# Substitutions in a minibinder against a Thoeris ThsB protein

The target is the Thoeris protein ThsB TIR-like domain-containing protein from Mycoplasmopsis columbina SF7.

Target sequence: MSKTKYFLSYSHEHENKDKIQKIQETMKNWGHAINLSEREDKSKYNDETIWNYLKERISDSSLTILLYSEDLEERNKYKIEPSNNFRNSGWIYNEISASLRDWKDNRINALICVIDEKIENDFFYHDTIRTYKLPQILYKNEEYIVFAKYSKFINDNNYLDEKIKEALKNRKEQIEKNKFNINYELHRKRW

Starting binder: KRIKKEDAKTKQSYIIYLLDNALYSVRKLQYYYIDNGMDGSIEGKILIEIFDILEKALEEAIKNE

Predicted structure:
């Protein structure tokens, strides 16, 4: 069985470390994934070098997993613009945009947006995600992106399997049928 | 994602469904204003307030379910 190469997109705030480790353990225990997300001393690179690095890492994967953490929601709630400074939410926007971009030699990535358990109840009504509360790039691509509750993603093997398979199916249908209206450069305007 | 009408089986969940869909319509309009450089207009600022009021109404409706 072929393995799925994946890239983790997350805020490097200290409070997210344990959640990221649990996601990595969950993906390892799923047994069909290869983690491309290790090692990230990005502070020494200029913006052009960092962008090329992200393009290479994302182009080498077929799946991006985003942790939409409480600190990212705080930035979204106060409409703080993405920063071009290496370690801020602007990097995550670039990672999402790069994941949704259709590359000549490596097609669009599947994208799973995992909602932090601390804010799950703010974003889900039962099993339905309220995407109007999310950043524009996630909202406008809501039909392509698969959204998941962190608590179920790490604790329920059937839920995990269903989410990954749905995300990979969406990717396949986009590549083969151009099924979705993908919007990867939306964060040009203030707000 | 929009709540579906067929999933709104009670009076309270129907209210939630309607408020949820209204919020999607307002957010869509807000982004149209942003995309066209109109978000600083009086109308654009009013849309922010409308969204906030509707969101509070929805949150209260969910609490009452």
């Amino acid at each position: 069985m072929s393995k799925t190469k994946y890239f983790l997109s997350y805020s490097h705030e200290h409070e997210n470390k344990d959640k990221i480790q649990k996601i990595q353990e969950t993906m390892k225990n799923w047994g069909h994934a290869i983690n491309l997300s290790e090692r990230e001393d990005k502070s020494k690179y200029n913006d052009e070098t960092i962008w090329n690095y992200l393009k290479e890492r994302i182009s080498d994967s077929s799946l991006t997993i985003l942790l939409y953490s409480e600190d990212l929601e705080e930035r979204n709630k106060y409409k703080i613009e993405p920063s071009n400074n290496f370690r801020n939410s602007g990097w995550i926007y670039n990672e999402i945009s790069a994941s949704l971009r259709d590359w000549k030699d490596n097609r669009i990535n599947a994208l799973i947006c995992v909602i932090d358990e601390k804010i799950e109840n703010d974003f889900f009504y039962h099993d339905t995600i309220r995407t109007y509360k999310l950043p524009q790039i996630l909202y406008k691509n809501e039909e392509y992106i698969v959204f998941a509750k962190y608590s179920k993603f790490i604790n329920d093997n059937n839920y995990l399997d269903e989410k990954i398979k749905e995300a990979l199916k969406n990717r396949k249908e986009q590549i083969e049928k151009n099924k979705f209206n993908i919007n990867y450069e939306l964060h040009r305007k203030r707000w | 994602k929009r709540i579906k009408k067929e999933d709104a089986k009670t009076k309270q969940s129907y209210i939630i469904y309607l408020l949820d869909n209204a919020l999607y319509s307002v957010r869509k309009l807000q982004y149209y204003y942003i995309d066209n450089g109109m978000d600083g207009s009086i109308e654009g600022k009013i849309l922010i307030e409308i969204f906030d009021i509707l969101e509070k109404a929805l949150e209260e409706a969910i609490k009452n379910e």

All structures here are model-generated, and every effect on binding is predicted from them rather than measured.

## Trial 1: Arg27→Met and Tyr31→Ile

In binder helix 1, Arg27 hydrogen-bonds to the target's Tyr132 backbone and rests against Tyr132 and Tyr139, while Tyr31 contacts target Gln136, Tyr139 and Lys140.

The modelled interface deteriorates sharply. Met27 keeps the packing without the hydrogen bond, Ile31 misses Lys140, and binder Tyr24 changes hydrogen-bond partners. Losing either a donor or a broad ring could be responsible.

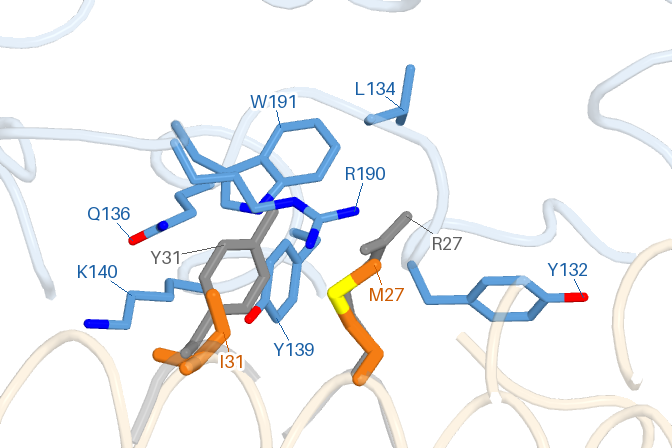
Arg27→Met and Tyr31→Ile (old side chains gray, new orange) with target Tyr132, Gln136, Tyr139 and Lys140 (blue). These views use one predicted model apiece and draw its polar contacts as dashes; the text goes by what most predictions agree on, which may be fewer bonds.

## Trial 2: Arg2→Leu and Ile34→Pro

Arg2, in the binder's N-terminal loop, grazes target Thr128; Ile34, in helix 1, grazes target Arg190.

A large deterioration follows. Neither new residue holds a contact, and the binder shifts. Proline lacks a backbone NH and may disturb the helix.

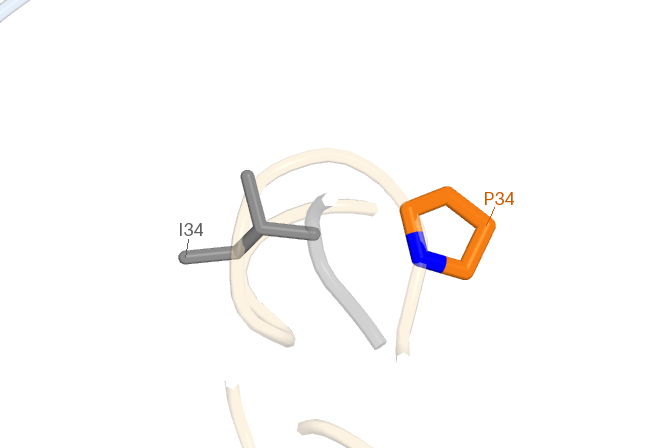
Ile34→Pro, with the old binder laid onto the new pose.

## Trial 3: Asp35→Asn and Leu58→Gln

Binder Asp35, in helix 1, forms a salt bridge with target Lys140. Leu58, in helix 2, brushes target Arg130 and Tyr132.

The modelled interface is essentially unchanged, and neither substitution is kept. Asn35 hydrogen-bonds to target Gln136, Gln58 bonds to Arg130 and Tyr132, and binder Glu59 pairs with Arg130. These gains may offset the lost Lys140 bridge.

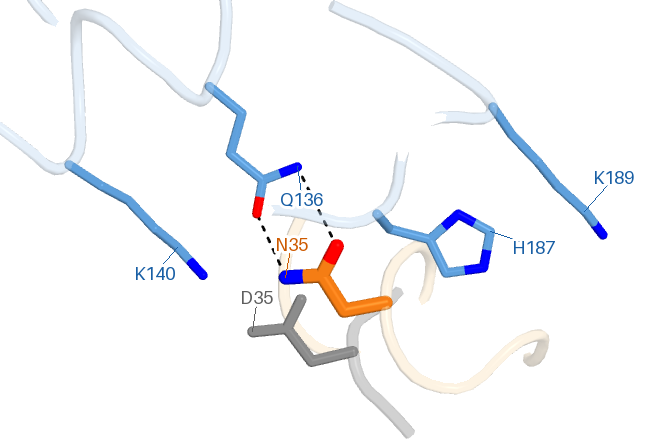
Asp35→Asn with target Gln136, Lys140 and His187.

## Trial 4: Leu58→Ala

Binder Leu58, in marginal contact with target Arg130 and Tyr132, now changes alone.

The modelled interface improves, and Ala58 enters the current lead. Alanine only skims Arg130, but binder Glu59 gains a salt bridge to it. Removing bulk may let the arginine settle better, though the same bridge appears in trial 3 without net benefit.

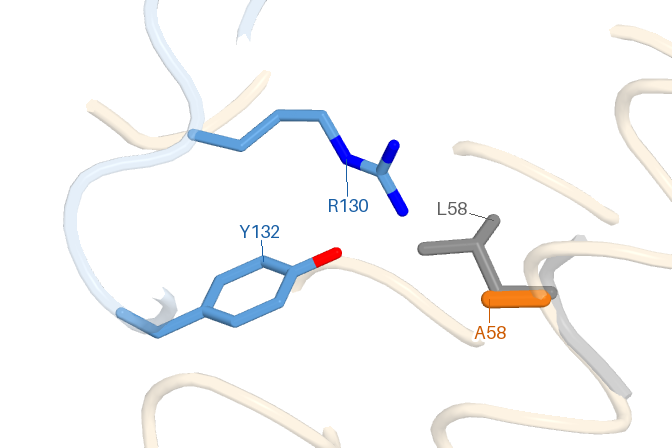
Leu58→Ala with target Arg130 and Tyr132.

## Trial 5: Ile16→Tyr and Glu65→Met

The binder's Ile16, in helix 1, and C-terminal Glu65 both lie against target Tyr125, with Glu65 adding a hydrogen bond.

Here the modelled interface deteriorates severely. Both replacements still meet Tyr125, but the hydrogen bond disappears, the pose moves, and binder Lys1 loses backbone bonds to target Thr131 and Glu142. Crowding around Tyr125, or the loss of its polar partner, could explain this.

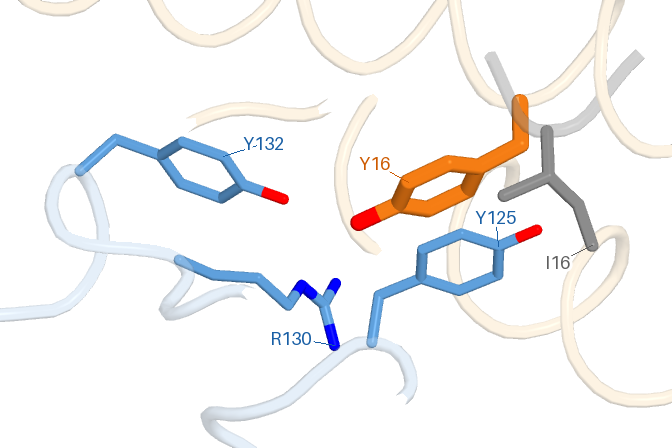
Ile16→Tyr with target Tyr125, Arg130 and Tyr132.

## Trial 6: Arg2→Phe

Binder Arg2 makes only glancing contact with target Thr128.

With phenylalanine, the modelled interface deteriorates. The ring finds no firmer contact. Binder Asp20 engages target Tyr132, but binder Tyr24 and Glu59 lose their links to target Ile129 and Arg130, respectively. The cost seems indirect.

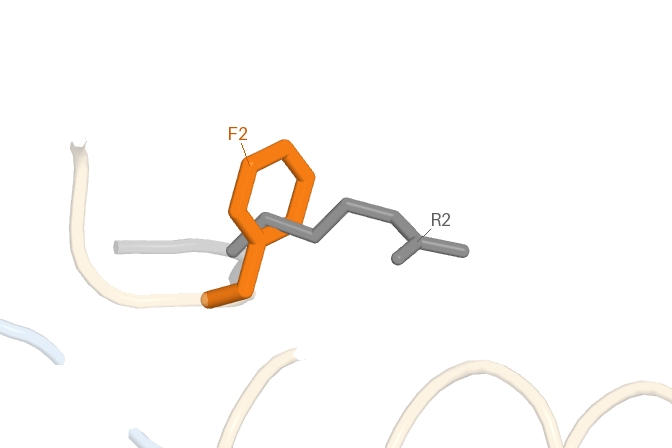
Arg2→Phe in close-up.

## Trial 7: Asp20→Ile and Lys28→Phe

In binder helix 1, Asp20 lightly touches target Tyr132, as Lys28 does target Tyr139.

The modelled interface holds about level, so the current lead stays. Ile20 settles against target Tyr125, Phe28 remains peripheral, and binder Asp35 hydrogen-bonds to target Gln136. The contacts do not explain why these additions bring no gain.

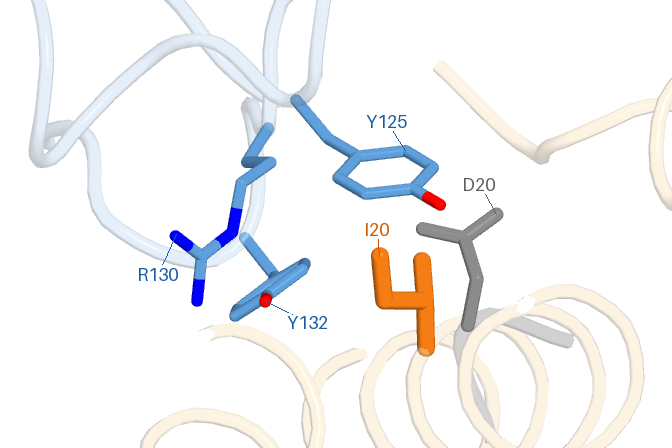
Asp20→Ile with target Tyr125, Arg130 and Tyr132.

## Trial 8: Tyr31→Phe and Asp39→Glu

Binder Tyr31 lies against target Gln136, Tyr139 and Lys140. Asp39, in the loop between the binder's helices, has no stable partner.

The pair improves the modelled interface and is carried forward. Phe31 retains Gln136 and Tyr139, while Glu39 forms a salt bridge with target Arg188 and leans on Trp191. Binder Asp35 adds contacts with target Gln136 and His187. Glutamate's extra methylene plausibly supplies the reach, although neither substitution is tested alone.

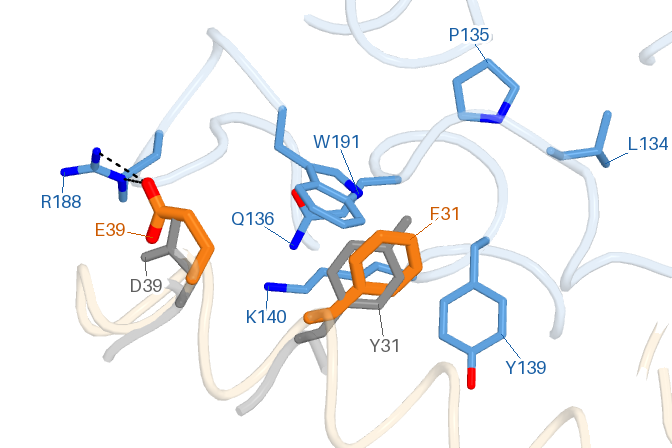
Tyr31→Phe and Asp39→Glu with target Gln136, Tyr139, Arg188 and Trp191.

## Trial 9: Ile16→Leu and Glu39→Ala

Binder Ile16 contacts target Tyr125, and binder Glu39 engages target Arg188 and Trp191.

The modelled interface deteriorates greatly. Ala39 reaches neither partner. Leu16 still meets Tyr125, but binder Ile62 no longer does. The missing salt bridge is a likely cause, and altered packing may contribute.

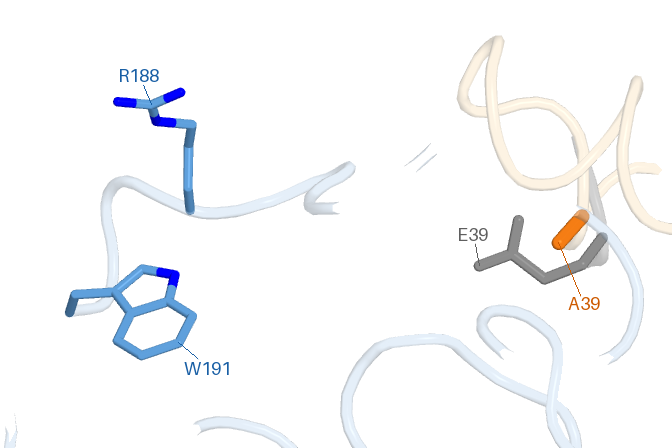
Glu39→Ala with target Arg188 and Trp191.

## Trial 10: Ile34→Val and Glu59→Met

In the current lead, Ile34 rests on target Trp191, while Glu59, in helix 2, pairs with target Arg130 and Lys133.

There is no appreciable change overall, and the substitutions are dropped. Both new residues merely skim the target, and the binder shifts, moving Lys1's backbone pairing from target Ile129 to Thr131. Glu59's bridges appear replaceable, perhaps through this rearrangement.

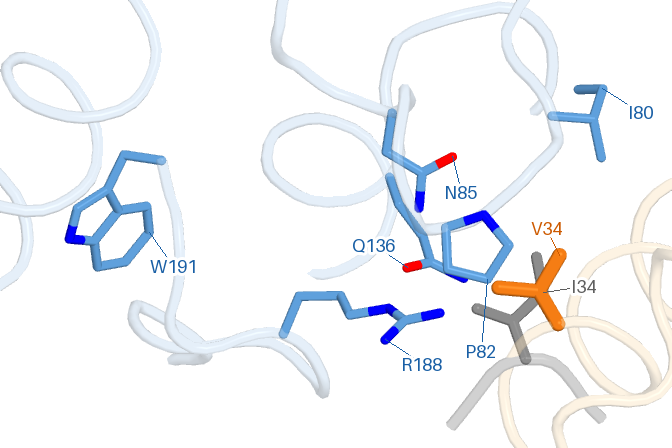
Ile34→Val with target Pro82, Gln136 and Trp191.

## Trial 11: Arg2→Tyr and Leu23→Ile

Binder Arg2 grazes target Thr128, and Leu23, in helix 1, sits against target Tyr132.

Together these make the modelled interface deteriorate. Both new residues contact Tyr132 in a shifted pose. A β-branched isoleucine may suit the helix less well, but the contacts offer no clear cause.

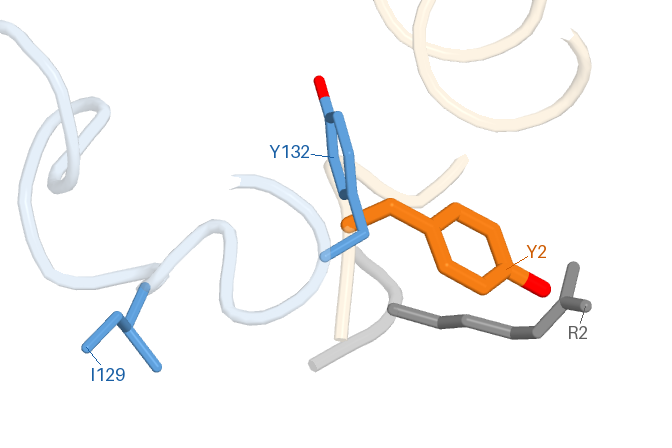
Arg2→Tyr with target Ile129 and Tyr132.

## Trial 12: Ile34→Glu and Glu39→Arg

Binder Ile34 and Glu39 both touch target Trp191, and Glu39 also bridges to target Arg188.

The modelled interface deteriorates. Glu34 hardly reaches the target, Arg39 holds no contact, and binder Asp35 loses its links to target Gln136 and His187. A positive side chain probably suits Arg188 poorly, and uncovering Trp191 may add to the cost.

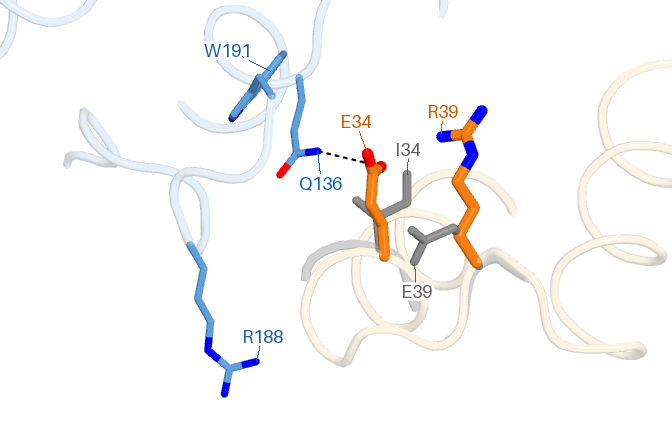
Ile34→Glu and Glu39→Arg with target Gln136, Arg188 and Trp191.

## Trial 13: Ile34→Leu and Glu55→Val

Binder Ile34 contacts target Trp191; Glu55, in helix 2, forms a salt bridge with target Lys133.

The result is a deterioration of the modelled interface. Leu34 trades Trp191 for faint contact with target Ser83 and His187, and Val55 has no partner. New packing by binder Gln30 and Phe31 on target Pro82 apparently cannot repay these losses.

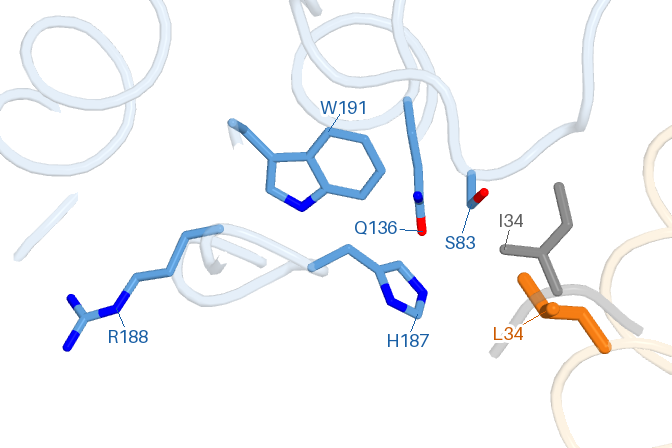
Ile34→Leu with target Ser83, His187 and Trp191.

## Trial 14: Lys1→Trp and Glu55→Asp

Binder Lys1 lies against target Ile129 and Glu142, hydrogen-bonding to both and to Thr131. Binder Glu55 pairs with target Lys133.

The modelled interface improves, and both substitutions join the current lead. Trp1 spreads across target Ile129, Thr131, Glu142 and Glu143 and pairs backbones with Thr131, while Asp55 keeps the salt bridge. As the pose shifts, binder Asp20 bonds to target Arg130 and Tyr132, and binder Arg2 meets Tyr132. Binder Tyr24 gives up its bonds to Ile129 and Thr131, which thus seem dispensable. The broad indole may drive the gain, but the shorter acid could also help.

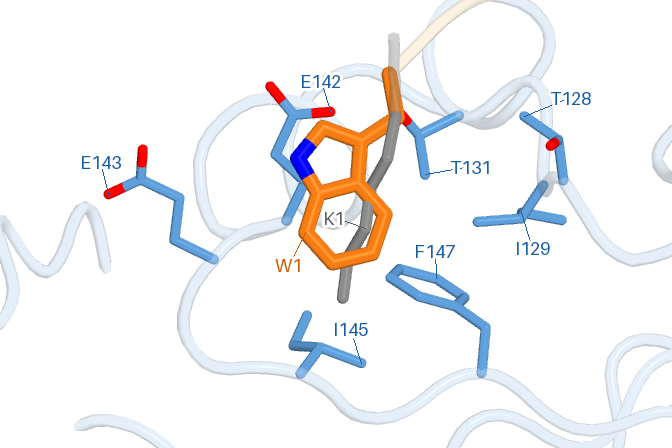
Lys1→Trp with target Ile129, Thr131, Glu142 and Glu143.

## Trial 15: Arg27→Phe and Asp35→Ser

Binder Arg27 lies on target Tyr132 and bonds to its backbone. Binder Asp35 links to target Gln136 and Lys140.

This time the modelled interface deteriorates steeply. Phe27 contacts target Tyr132 and Tyr139 without the hydrogen bond, Ser35 has no lasting partner, and the repositioned binder loses Glu39's bridge to target Arg188. As in trial 1, nonpolar packing seems a poor replacement for Arg27, though the second substitution again clouds the attribution.

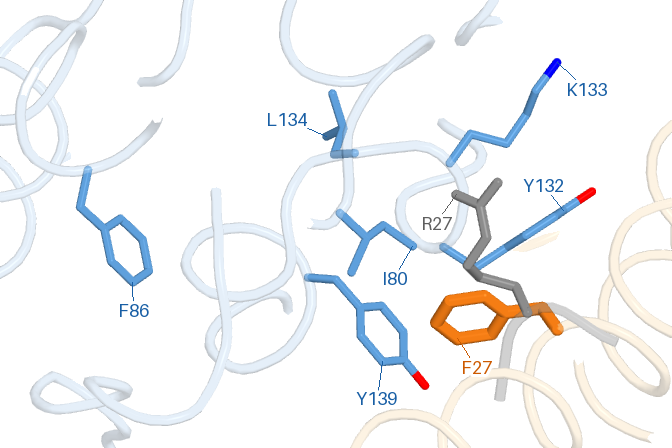
Arg27→Phe with target Tyr132, Leu134 and Tyr139.

## Trial 16: Trp1→Tyr and Asp20→Lys

Binder Trp1 covers target Ile129, Thr131, Glu142 and Glu143, while binder Asp20 bonds to target Arg130 and Tyr132.

The modelled interface suffers a large deterioration. In an altered pose, Tyr1 reaches target Ile145 and Phe147 but loses Glu143 and the backbone bonds to Thr131 and Glu142. Lys20 packs beside Arg130, replacing a salt bridge with a probably unfavorable pairing of positive charges.

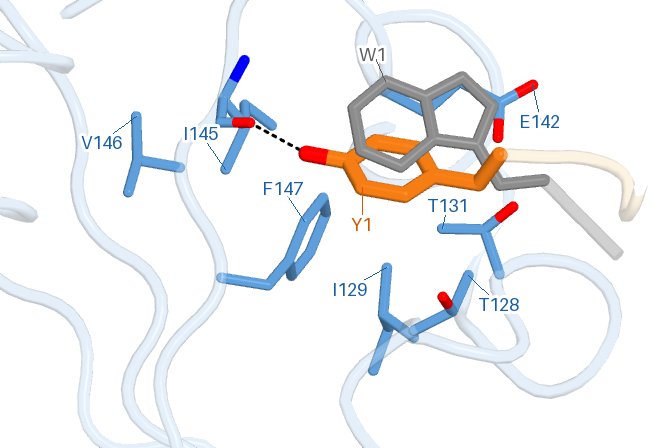
Trp1→Tyr with target Ile129, Thr131, Glu142, Ile145 and Phe147.

## The final design

The best design comes from trial 14 and carries Lys1→Trp, Tyr31→Phe, Asp39→Glu, Glu55→Asp and Leu58→Ala. Its interface is confidently predicted and greatly improved over the start.

Final sequence: WRIKKEDAKTKQSYIIYLLDNALYSVRKLQFYYIDNGMEGSIEGKILIEIFDILDKAAEEAIKNE

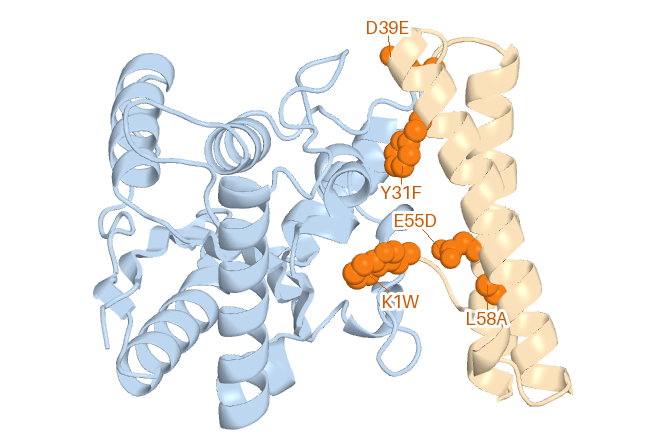
The final complex, with the target pale blue, the binder pale orange and the changed side chains as orange spheres.

## What this target wants from a binder

The predictions favor packing around three target tyrosines: binder Ile3, Ile16, Ile62 and Glu65 on Tyr125; Leu23, Tyr24, Arg27 and Phe51 on Tyr132; and Tyr24 and Phe31 on Tyr139. They also favor tryptophan at binder position 1, a hydrogen-bond donor at 27 and a small residue at 58, the only gain isolated by a single substitution.

Around this core, the preferred design matches acids to the target's positive charges: binder Asp20, Asp35, Glu39 and Asp55 pair with target Arg130, Lys140, Arg188 and Lys133, respectively. Position 39 appears to need glutamate's length, whereas either acid forms the bridge at 55.

The predictions disfavor phenylalanine at binder position 2. On the less certain evidence of paired substitutions, they also disfavor proline at 34, nonpolar residues at 27, positive charge at 20 or 39, removing the acid at 39 or 55, and disturbing Ile16 or Glu65 beside target Tyr125.